A lysine on a loop of mouse StAR-related lipid transfer protein 4 (Stard4) sits among tyrosines and glutamates of the antibody Fv studied here. All structures and outcomes below are computed rather than measured, and reflect how a model that predicts structures rates each variant's interface.

Target sequence: ASISTKLQNTLIQYHSIKEDEWRVAKKVKDVTVWRKPSEEFNGYLYKAQGVMDDVVNNVIDHIRPGPWRLDWDRLMTSLDVLEHFEENCCVMRYTTAGQLLNIISPREFVDFSYTVGYEEGLLSCGVSVEWSETRPEFVRGYNHPCGWFCVPLKDSPSQSLLTGYIQTDLRGMIPQSAVDTAMASTLANFYSDLRKGLR

Starting Fv: VH: QVQLQESGPGLVKPSQTLSLTCTVSGYSISSGYYWGWIRQHPGKGLEWIGSIYHSGSTYYNPSLKSLVTISADTSKNQFSLKLSSVTAADTAVYYCAREVDYYEGEGYMDVWGQGTTVTVSS VL: DIQMTQSPSSVSASVGDRVTITCKASQGINSYLAWYQQKPGKAPEPLIYAASYLQSGVPSRFSGSGSGTDFTLTISSLQPEDFATYYCQQSYSTPYTFGQGTKLEIK

Predicted structure:
């Protein structure tokens, strides 16, 4: 099995985790963020869910690597496609802004990205890969298996339900309480920033 | 410096619609943040009414949702509050505020207007 | 809705005193708590976000702590300009809710 098949199966497994295993981390502006301990690292697996006022293809096209991501995602400061395998998969390198008054300094990630069909919608998923080149202005973080499920909203063909699973090791010397606060808020704000990008 | 200023009538009769406008200077409301309304009842605490995102998305306190409308006019750099069917219970000082829209600060009001007193009375 | 309860409702103190105000949430809110200062006739002004981070320009004598349900605001050495009413506010879930306030009075 390829990296893409293993990644896809992992995200489908996360999407099947029973509701009682999750604890609410933040619930604002029609977005709910939950978390549970990660099995991949000493941290949390986050789940976020909210309705988008757009169709699946457009929502996912704005999330997956592409020309629109930097237009709306205020946390992401750069994005480069390092290797292009097929239209639906690549290796990308992206950077994030500093957070919480520089307690979380700028990060970079090198991720494999894979987009595939899921039920009546799409799954765009990713995982960090090894990449030897580093840059001194960034701390290299690591995304464990992560992704976004987007399916049409029942009885509303102009809307979709967007569900994300995120588990990021930010690395470095950051107080855990700062990490926990920043992660849930970042996920909630992802939805509001994406809604700006979809207009 | 970002400044917010409320305007509107200070006296409103019961069953009418309360209409307030917040004028923003020093920052474009279409550049980010949420823009919100908070009221403070006489001798009581603060109550969040709702917020608008510059794309037009609105979020209201459920206790007021059927009565409240928040809107934005980006060409005038203003956002507005309408509260229908007011009663004496709606007498309060009304504040507009900028609500932080980034990660750990979301829901925090970092800039406030001076407030405008609205009295609902016959 | 999450109820925020402040203690005490009022406190009398002298310049130079150390003052502690508490805020209790009706359920866990992690660290999604802000503190505001309001002087008579004025709008609230931001002090602290995310339970413990000072807003830019706020004097270092102010500090915040806590997580979950129990939070404190501490003024380490009270100054004349600190006599005001203080409010906590949760941003864990909408609707956002505020504590009922704590009035800090001279003497």
């Amino acid at each position: 099995a390829s990296i893409s098949t293993k990644l896809q199966n992992t995200l489908i497994q996360y999407h099947s985790i029973k509701e009682d295993e999750w604890r609410v981390a933040k619930k604002v502006k029609d977005v709910t963020v939950w978390r549970k301990p990660s099995e991949e690292f000493n941290g949390y697996l986050y789940k976020a869910q909210g309705v988008m006022d757009d169709v699946v293809n457009n929502v996912i096209d704005h999330i997956r690597p592409g020309p629109w991501r930097l237009d709306w995602d205020r946390l992401m400061t750069s994005l480069d496609v390092l290797e292009h395998f097929e239209e639906n998969c690549c290796v990308m390198r992206y950077t994030t802004a500093g957070q919480l008054l520089n307690i979380i300094s700028p990060r970079e990630f090198v991720d494999f990205s894979y987009t595939v069909g899921y039920e009546e919608g799409l799954l765009s998923c990713g995982v960090s890969v090894e990449w030897s080149e580093t840059r001194p202005e960034f701390v290299r973080g690591y995304n464990h298996p992560c992704g976004w499920f987007c399916v049409p909203l029942k009885d509303s063909p102009s809307q979709s339900l967007l569900t994300g699973y995120i588990q990021t090791d930010l690395r470095g010397m950051i107080p855990q309480s700062a990490v926990d606060t920043a992660m849930a808020s970042t996920l909630a704000n992802f939805y509001s920033d994406l809604r700006k990008g979809l207009r | 410096q970002v400044q917010l200023q409320e305007s509107g009538p200070g006296l409103v009769k019961p069953s009418q619609t309360l209409s307030l406008t917040c004028t923003v200077s020093g920052y474009s409301i279409s550049s980010g943040y949420y823009w919100g309304w908070i009221r403070q009842h006489p001798g009581k605490g603060l109550e969040w009414i709702g917020s608008i995102y510059h794309s037009g998305s609105t979020y209201y306190n459920p206790s007021l949702k059927s009565l409240v409308t928040i809107s934005a006019d980006t060409s005038k750099n203003q956002f507005s509050l309408k509260l229908s069917s007011v009663t004496a219970a709606d007498t309060a000082v009304y504040y507009c505020a900028r609500e932080v829209d980034y990660y750990e600060g979301e829901g925090y009001m970092d800039v406030w207007g001076q407030g405008t007193t609205v009295t609902v009375s016959s | 809705d999450i109820q925020m309860t402040q203690s005490p409702s009022s406190v009398s103190a002298s310049v130079g005193d150390r003052v502690t105000i508490t805020c209790k949430a009706s359920q866990g809110i992690n660290s999604y708590l802000a503190w505001y200062q309001q002087k008579p006739g004025k709008a609230p002004e931001p002090l602290i976000y995310a339970a413990s981070y000072l807003q830019s320009g706020v004097p270092s004598r102010f500090s915040g702590s806590g997580s979950g349900t129990d939070f404190t605001l501490t003024i380490s050495s009270l100054q004349p300009e600190d006599f005001a009413t203080y409010y906590c506010q949760q941003s864990y879930s909408t609707p956002y809710t505020f504590g009922q306030g704590t009035k800090l009075e001279i003497k």

Numbering is sequential along each chain. Binder residues carry VH or VL, and unprefixed residues are the target's.

That lysine, K29, starts with salt bridges to VH E99 and VH E106 and a hydrogen bond to VL Y96. CDR-L3 follows the neighbouring stretch from V24 to V28, while CDR-H3 reaches R74, the helix residue N189 and the loop around L100. Each design is built on the best so far, called the reference, and compared with it.

Design 1 combines VH E104D/E106Y with VL Y92W and is predicted to bind far worse. The model cannot place this Fv reliably, so there are no new contacts to read. A tyrosine cannot keep the salt bridge from VH E106 to K29, which is one possible cause. The starting Fv remains the reference.

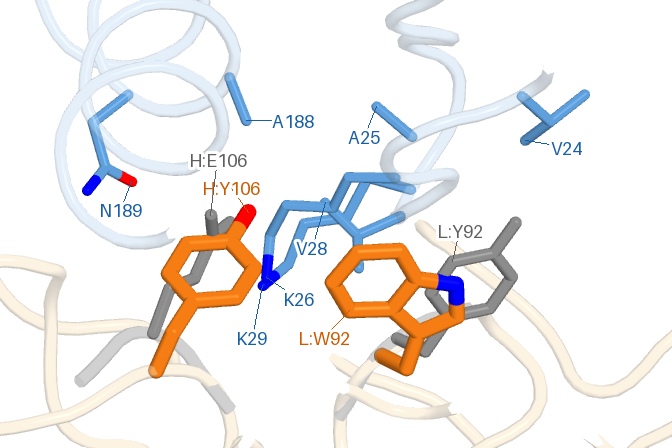
VH E106Y and VL Y92W near V24, K26, K29 and N189, with old side chains gray, new ones orange and target residues blue. In every panel, a dashed line is a polar contact in that particular model; the text goes by what most predictions agree on, which may be fewer bonds.

Design 2 makes VH Y102S/E104D in CDR-H3, and the modelled interaction gets much stronger. VH Y102 bonded to N189 through its backbone, and the serine only grazes R74 and N189. VH E104 hydrogen-bonded to the backbone of L100, whereas the aspartate, one carbon shorter, engages the backbones of both L100 and L101. Nearby, VH D101 gains a salt bridge to K196 and VH Y103 settles against R74. Smaller side chains may let the loop seat better, although neither replacement is tested alone. Both are carried forward.

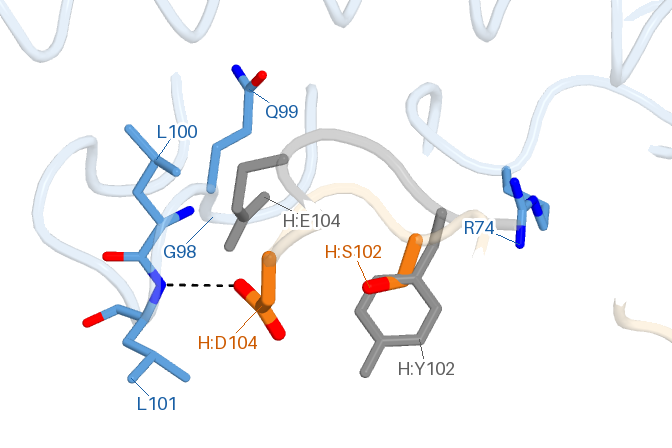
VH Y102S/E104D near R74, Q99, L100 and L101, with the old binder laid onto the new pose.

Design 3, VH Y53E with VL Y92E, is predicted to be harmless but no real help. In CDR-H2, VH E53 still lies against K196 and adds a salt bridge to R199. In CDR-L3, VL E92 keeps the backbone pairing with K27 but gives up the tyrosine's contacts with V24. Gain and loss may cancel, so a new salt bridge need not improve a design. The reference stays design 2.

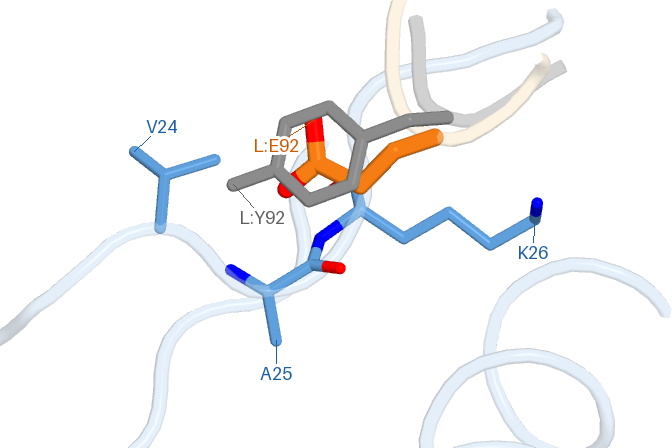
VL Y92E beside V24, A25 and K26.

Design 4 carries VH S102Y/G105A and is expected to hurt badly. The restored tyrosine leans on R74, while its neighbour VH Y103 loses R74, T186 and a backbone hydrogen bond to L100. Neither glycine nor alanine at VH 105 touches the target steadily. The ring may crowd its neighbour out, or the alanine may alter the loop's shape. Neither is kept.

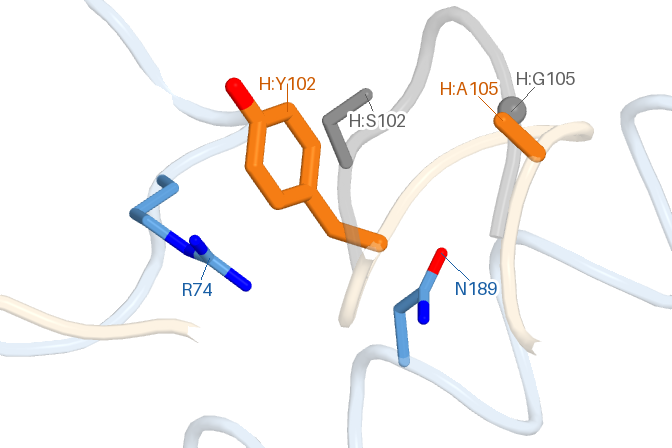
VH S102Y/G105A with R74 and N189.

With VH D101E/S102Y/G105S, design 5 is predicted to bind far worse. The longer acid at VH 101 preserves the salt bridges to R74 and K196, and VH S105 finds no steady partner. VH Y102 now covers R74, L75 and N189, while VH Y103 loses R74, T186 and N189. This again suggests two adjacent rings competing for one surface, and the replacements are dropped.

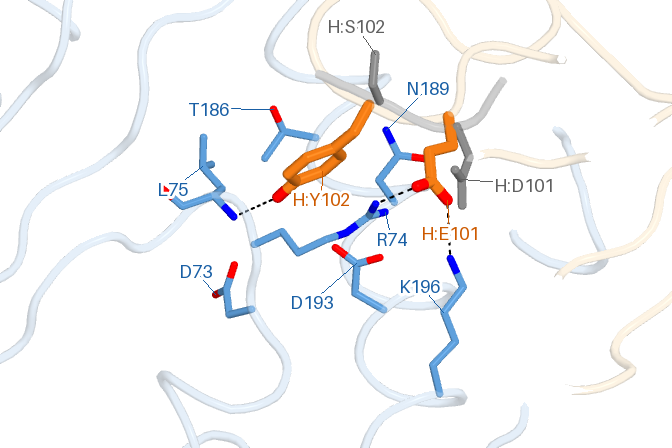
VH D101E/S102Y among R74, L75, N189, D193 and K196.

In design 6, VH Y103Q joins VL Y92S/S93W, and the modelled interaction gets much weaker. Glutamine retains the tyrosine's contacts with L75, Q99 and L100 but not those with R74, T186 and N189, plausibly because a slim amide cannot cover what a broad ring does. VL S92 likewise loses the packing along V24 to K26, though VL W93 reaches V24. Either lost tyrosine could matter, and design 2 stands.

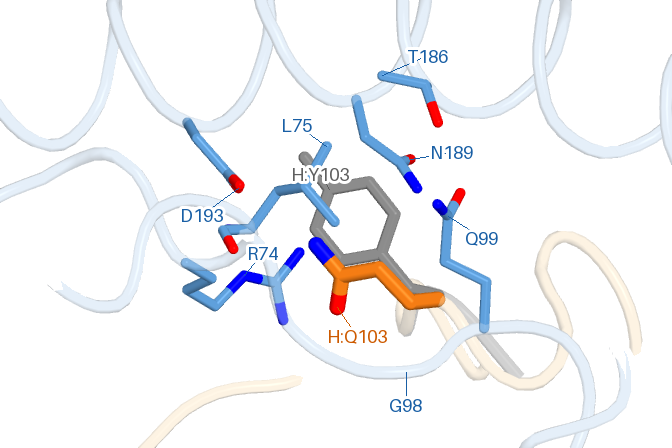
VH Y103Q among R74, L75, Q99, T186 and N189.

Design 7 brings VH S102E/G105V together with VL A50Y/Y92W and is predicted to be helpful. VH V105 and, in CDR-L2, VL Y50 both rest against L101, where the smaller originals had no steady contact. VL W92 gives up V24 and the pairing with K27, but spans from K26 on the strand to T181 and A184 on the helix. VH E102 only brushes R74. Covering more nonpolar surface is a likely benefit, though the credit cannot be divided. This becomes the reference, with all four replacements.

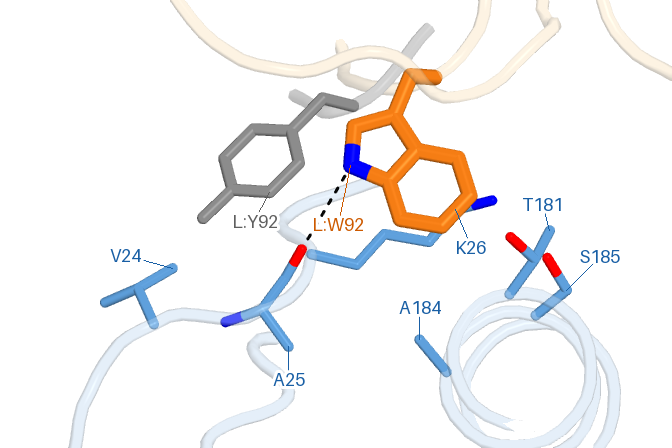
VL Y92W with V24, A25, K26, T181 and A184.

Design 8, VH Y59D/V105E/E106Q, is predicted to be very harmful. In CDR-H2, VH Y59 lay against K29 and D30. The aspartate bonds to the K29 backbone but puts a negative charge beside D30, which probably repels it. VH E105 loses the valine's contact with L101, while VH Q106 preserves the hydrogen bond to N189. The reference is unchanged.

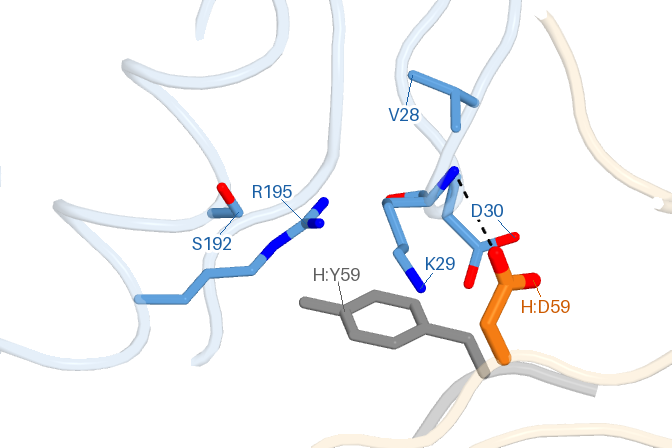
VH Y59D near V28, K29, D30 and R195.

Design 9 pairs VH Y103W/D104L with VL W92S/T94I and is predicted to bind far worse. No dependable pose emerges, so only the old contacts offer clues. A leucine side chain cannot hydrogen-bond to the L100 backbone as VH D104 did, nor can isoleucine replace the bond from VL T94 to the K29 backbone. Serine is too short to span strand and helix, and tryptophan may not fit where VH Y103 sat. None is carried forward.

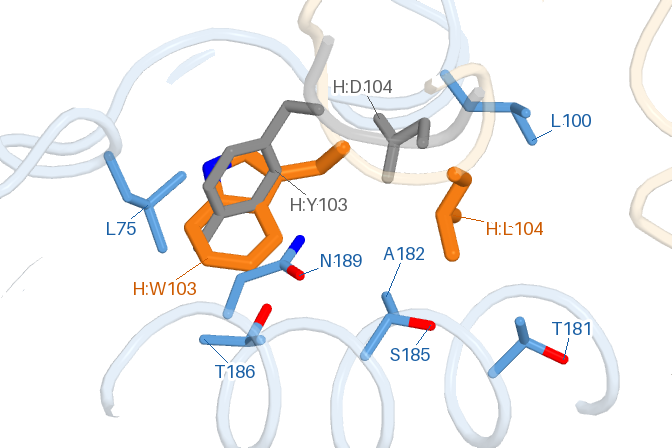
VH Y103W/D104L with L75, L100, T186 and N189.

Design 10 makes VH S57N/V105T and VL K24R/N30Y/Y50A, which together are expected to help slightly. In CDR-H2, VH N57 rests on R195, which serine hardly reached. In CDR-L1, VL Y30 trades a hydrogen bond to T181 for packing across D180 and T181, while VL R24, like the lysine before it, makes no steady contact. VH T105 and VL A50 both let go of L101, so the new packing may narrowly outweigh that loss. All five replacements enter the reference.

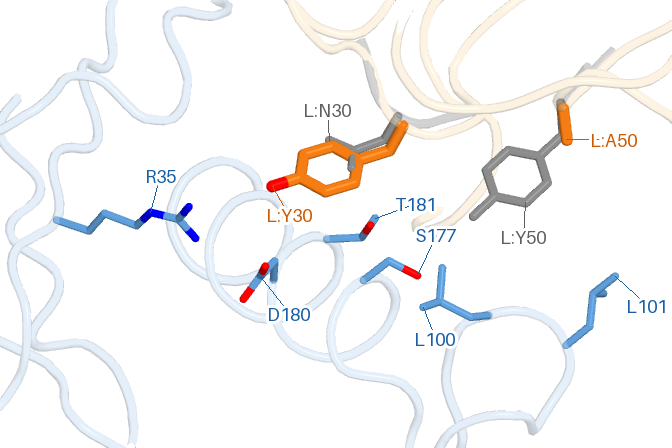
VL N30Y/Y50A with L100, L101, D180 and T181.

Design 11 introduces VH G36H/T105I and VL Y53T, and the modelled interaction weakens sharply. VL Y53 in CDR-L2 lay against L101, and the smaller threonine loses that contact. Neither VH position touches the target steadily before or after. Uncovering L101 may be costly, and a histidine in place of glycine could disturb CDR-H1, though the contacts do not show this. Design 10 remains the reference.

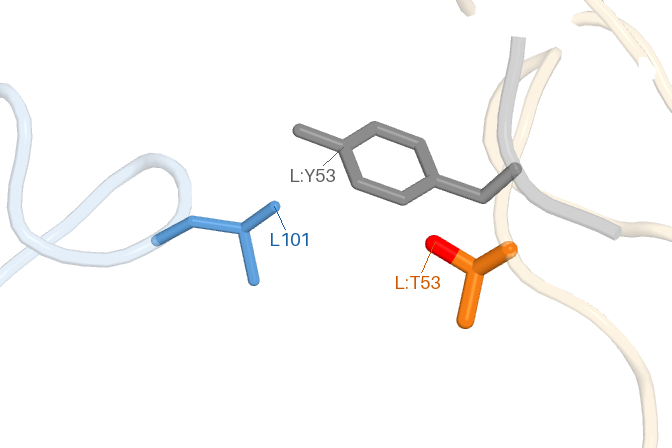
VL Y53T beside L101.

Design 12 changes CDR-L3 by VL W92Y/T94S and is expected to hurt a great deal. The tyrosine returns to the strand from V24 to K27 and leaves T181 and A184. Serine keeps the threonine's hydrogen bonds but, lacking its methyl group, loses V28. Both replacements are chemically conservative, yet each removes a nonpolar contact, which may explain the drop. They are not kept.

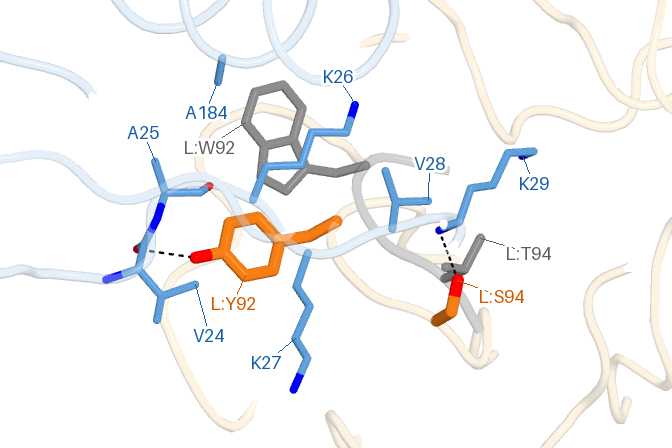
VL W92Y/T94S with the stretch from V24 to K29 and with A184.

Design 13, VH T105I with VL Y53T/S91L, is predicted to bind worse. The contact from VL 53 to L101 disappears again, and VH I105 only skims L100 and L101, apparently too lightly to compensate. VL 91 has no steady target contact as either serine or leucine. K29 also changes salt-bridge partners, from VH E99 to VH D101 and VH E102. The reference holds.

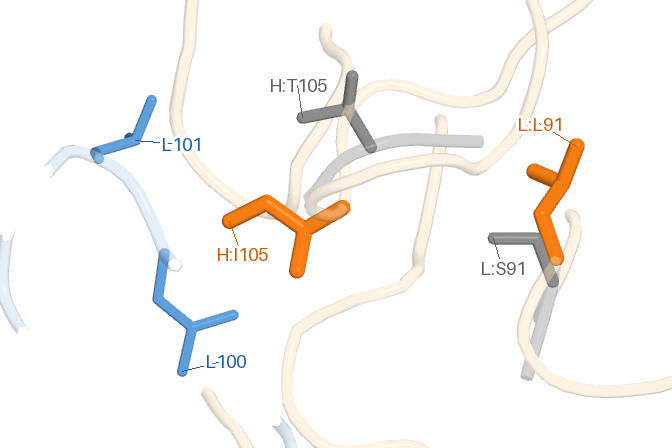
VH T105I and VL S91L with L100 and L101.

Design 14 combines VH D101Y/T105I with VL Y53T and is predicted to be strongly harmful. VH Y101 reaches K29 and N189 but forfeits the aspartate's salt bridges to R74 and K196, although VH E102 picks up R74. A neutral ring probably suits this basic spot poorly. However, VL T53 again loses L101 and VH I105 adds no steady contact, and since designs 11 and 13 share that pair, the blame cannot be assigned to one replacement. All three are dropped.

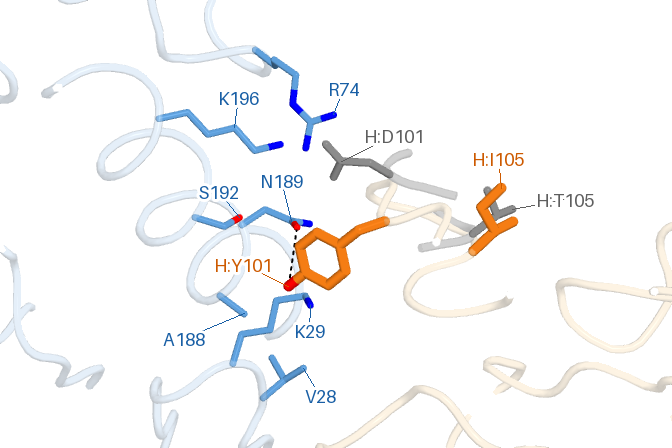
VH D101Y/T105I with K29, R74, N189 and K196.

The best overall is design 10, which is predicted to bind far better than the start and has a confidently modelled interface. It differs from the starting Fv by VH S57N/Y102E/E104D/G105T and VL K24R/N30Y/Y92W.

Final Fv: VH: QVQLQESGPGLVKPSQTLSLTCTVSGYSISSGYYWGWIRQHPGKGLEWIGSIYHSGNTYYNPSLKSLVTISADTSKNQFSLKLSSVTAADTAVYYCAREVDEYDTEGYMDVWGQGTTVTVSS VL: DIQMTQSPSSVSASVGDRVTITCRASQGIYSYLAWYQQKPGKAPEPLIYAASYLQSGVPSRFSGSGSGTDFTLTISSLQPEDFATYYCQQSWSTPYTFGQGTKLEIK

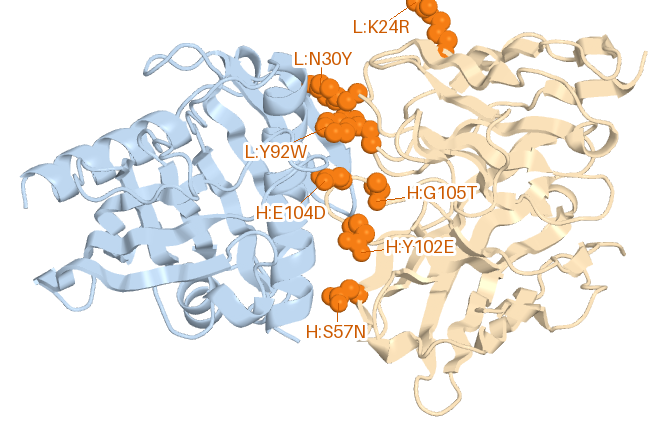
The whole final complex, with the target pale blue, the binder pale orange and side chains that differ from the start as orange spheres.

Because replacements always came in groups, what Stard4 wants at any one position is an inference. In CDR-H3, the predictions favor an acid at VH 101 between R74 and K196, a tyrosine at VH 103 across R74, L75 and N189, and an aspartate at VH 104 for the L100 backbone. Serine or glutamate at VH 102 appears to leave that tyrosine room. In the best model, K29 stays held by the charge of VH E99 and by VH Y34, VH Y59 and VL Y96.

On VL, the predictions favor tryptophan at VL 92 to span strand and helix, threonine at VL 94 to combine hydrogen bonding with packing against V28, and tyrosine at VL 53 to cover L101. VL Y30 and VH N57 may add a little at the edges. The predictions argue against a tyrosine at VH 102, an acid at VH 59 beside D30, and combinations that shrink the well-packed rings or replace the CDR-H3 acids with bulky neutral side chains.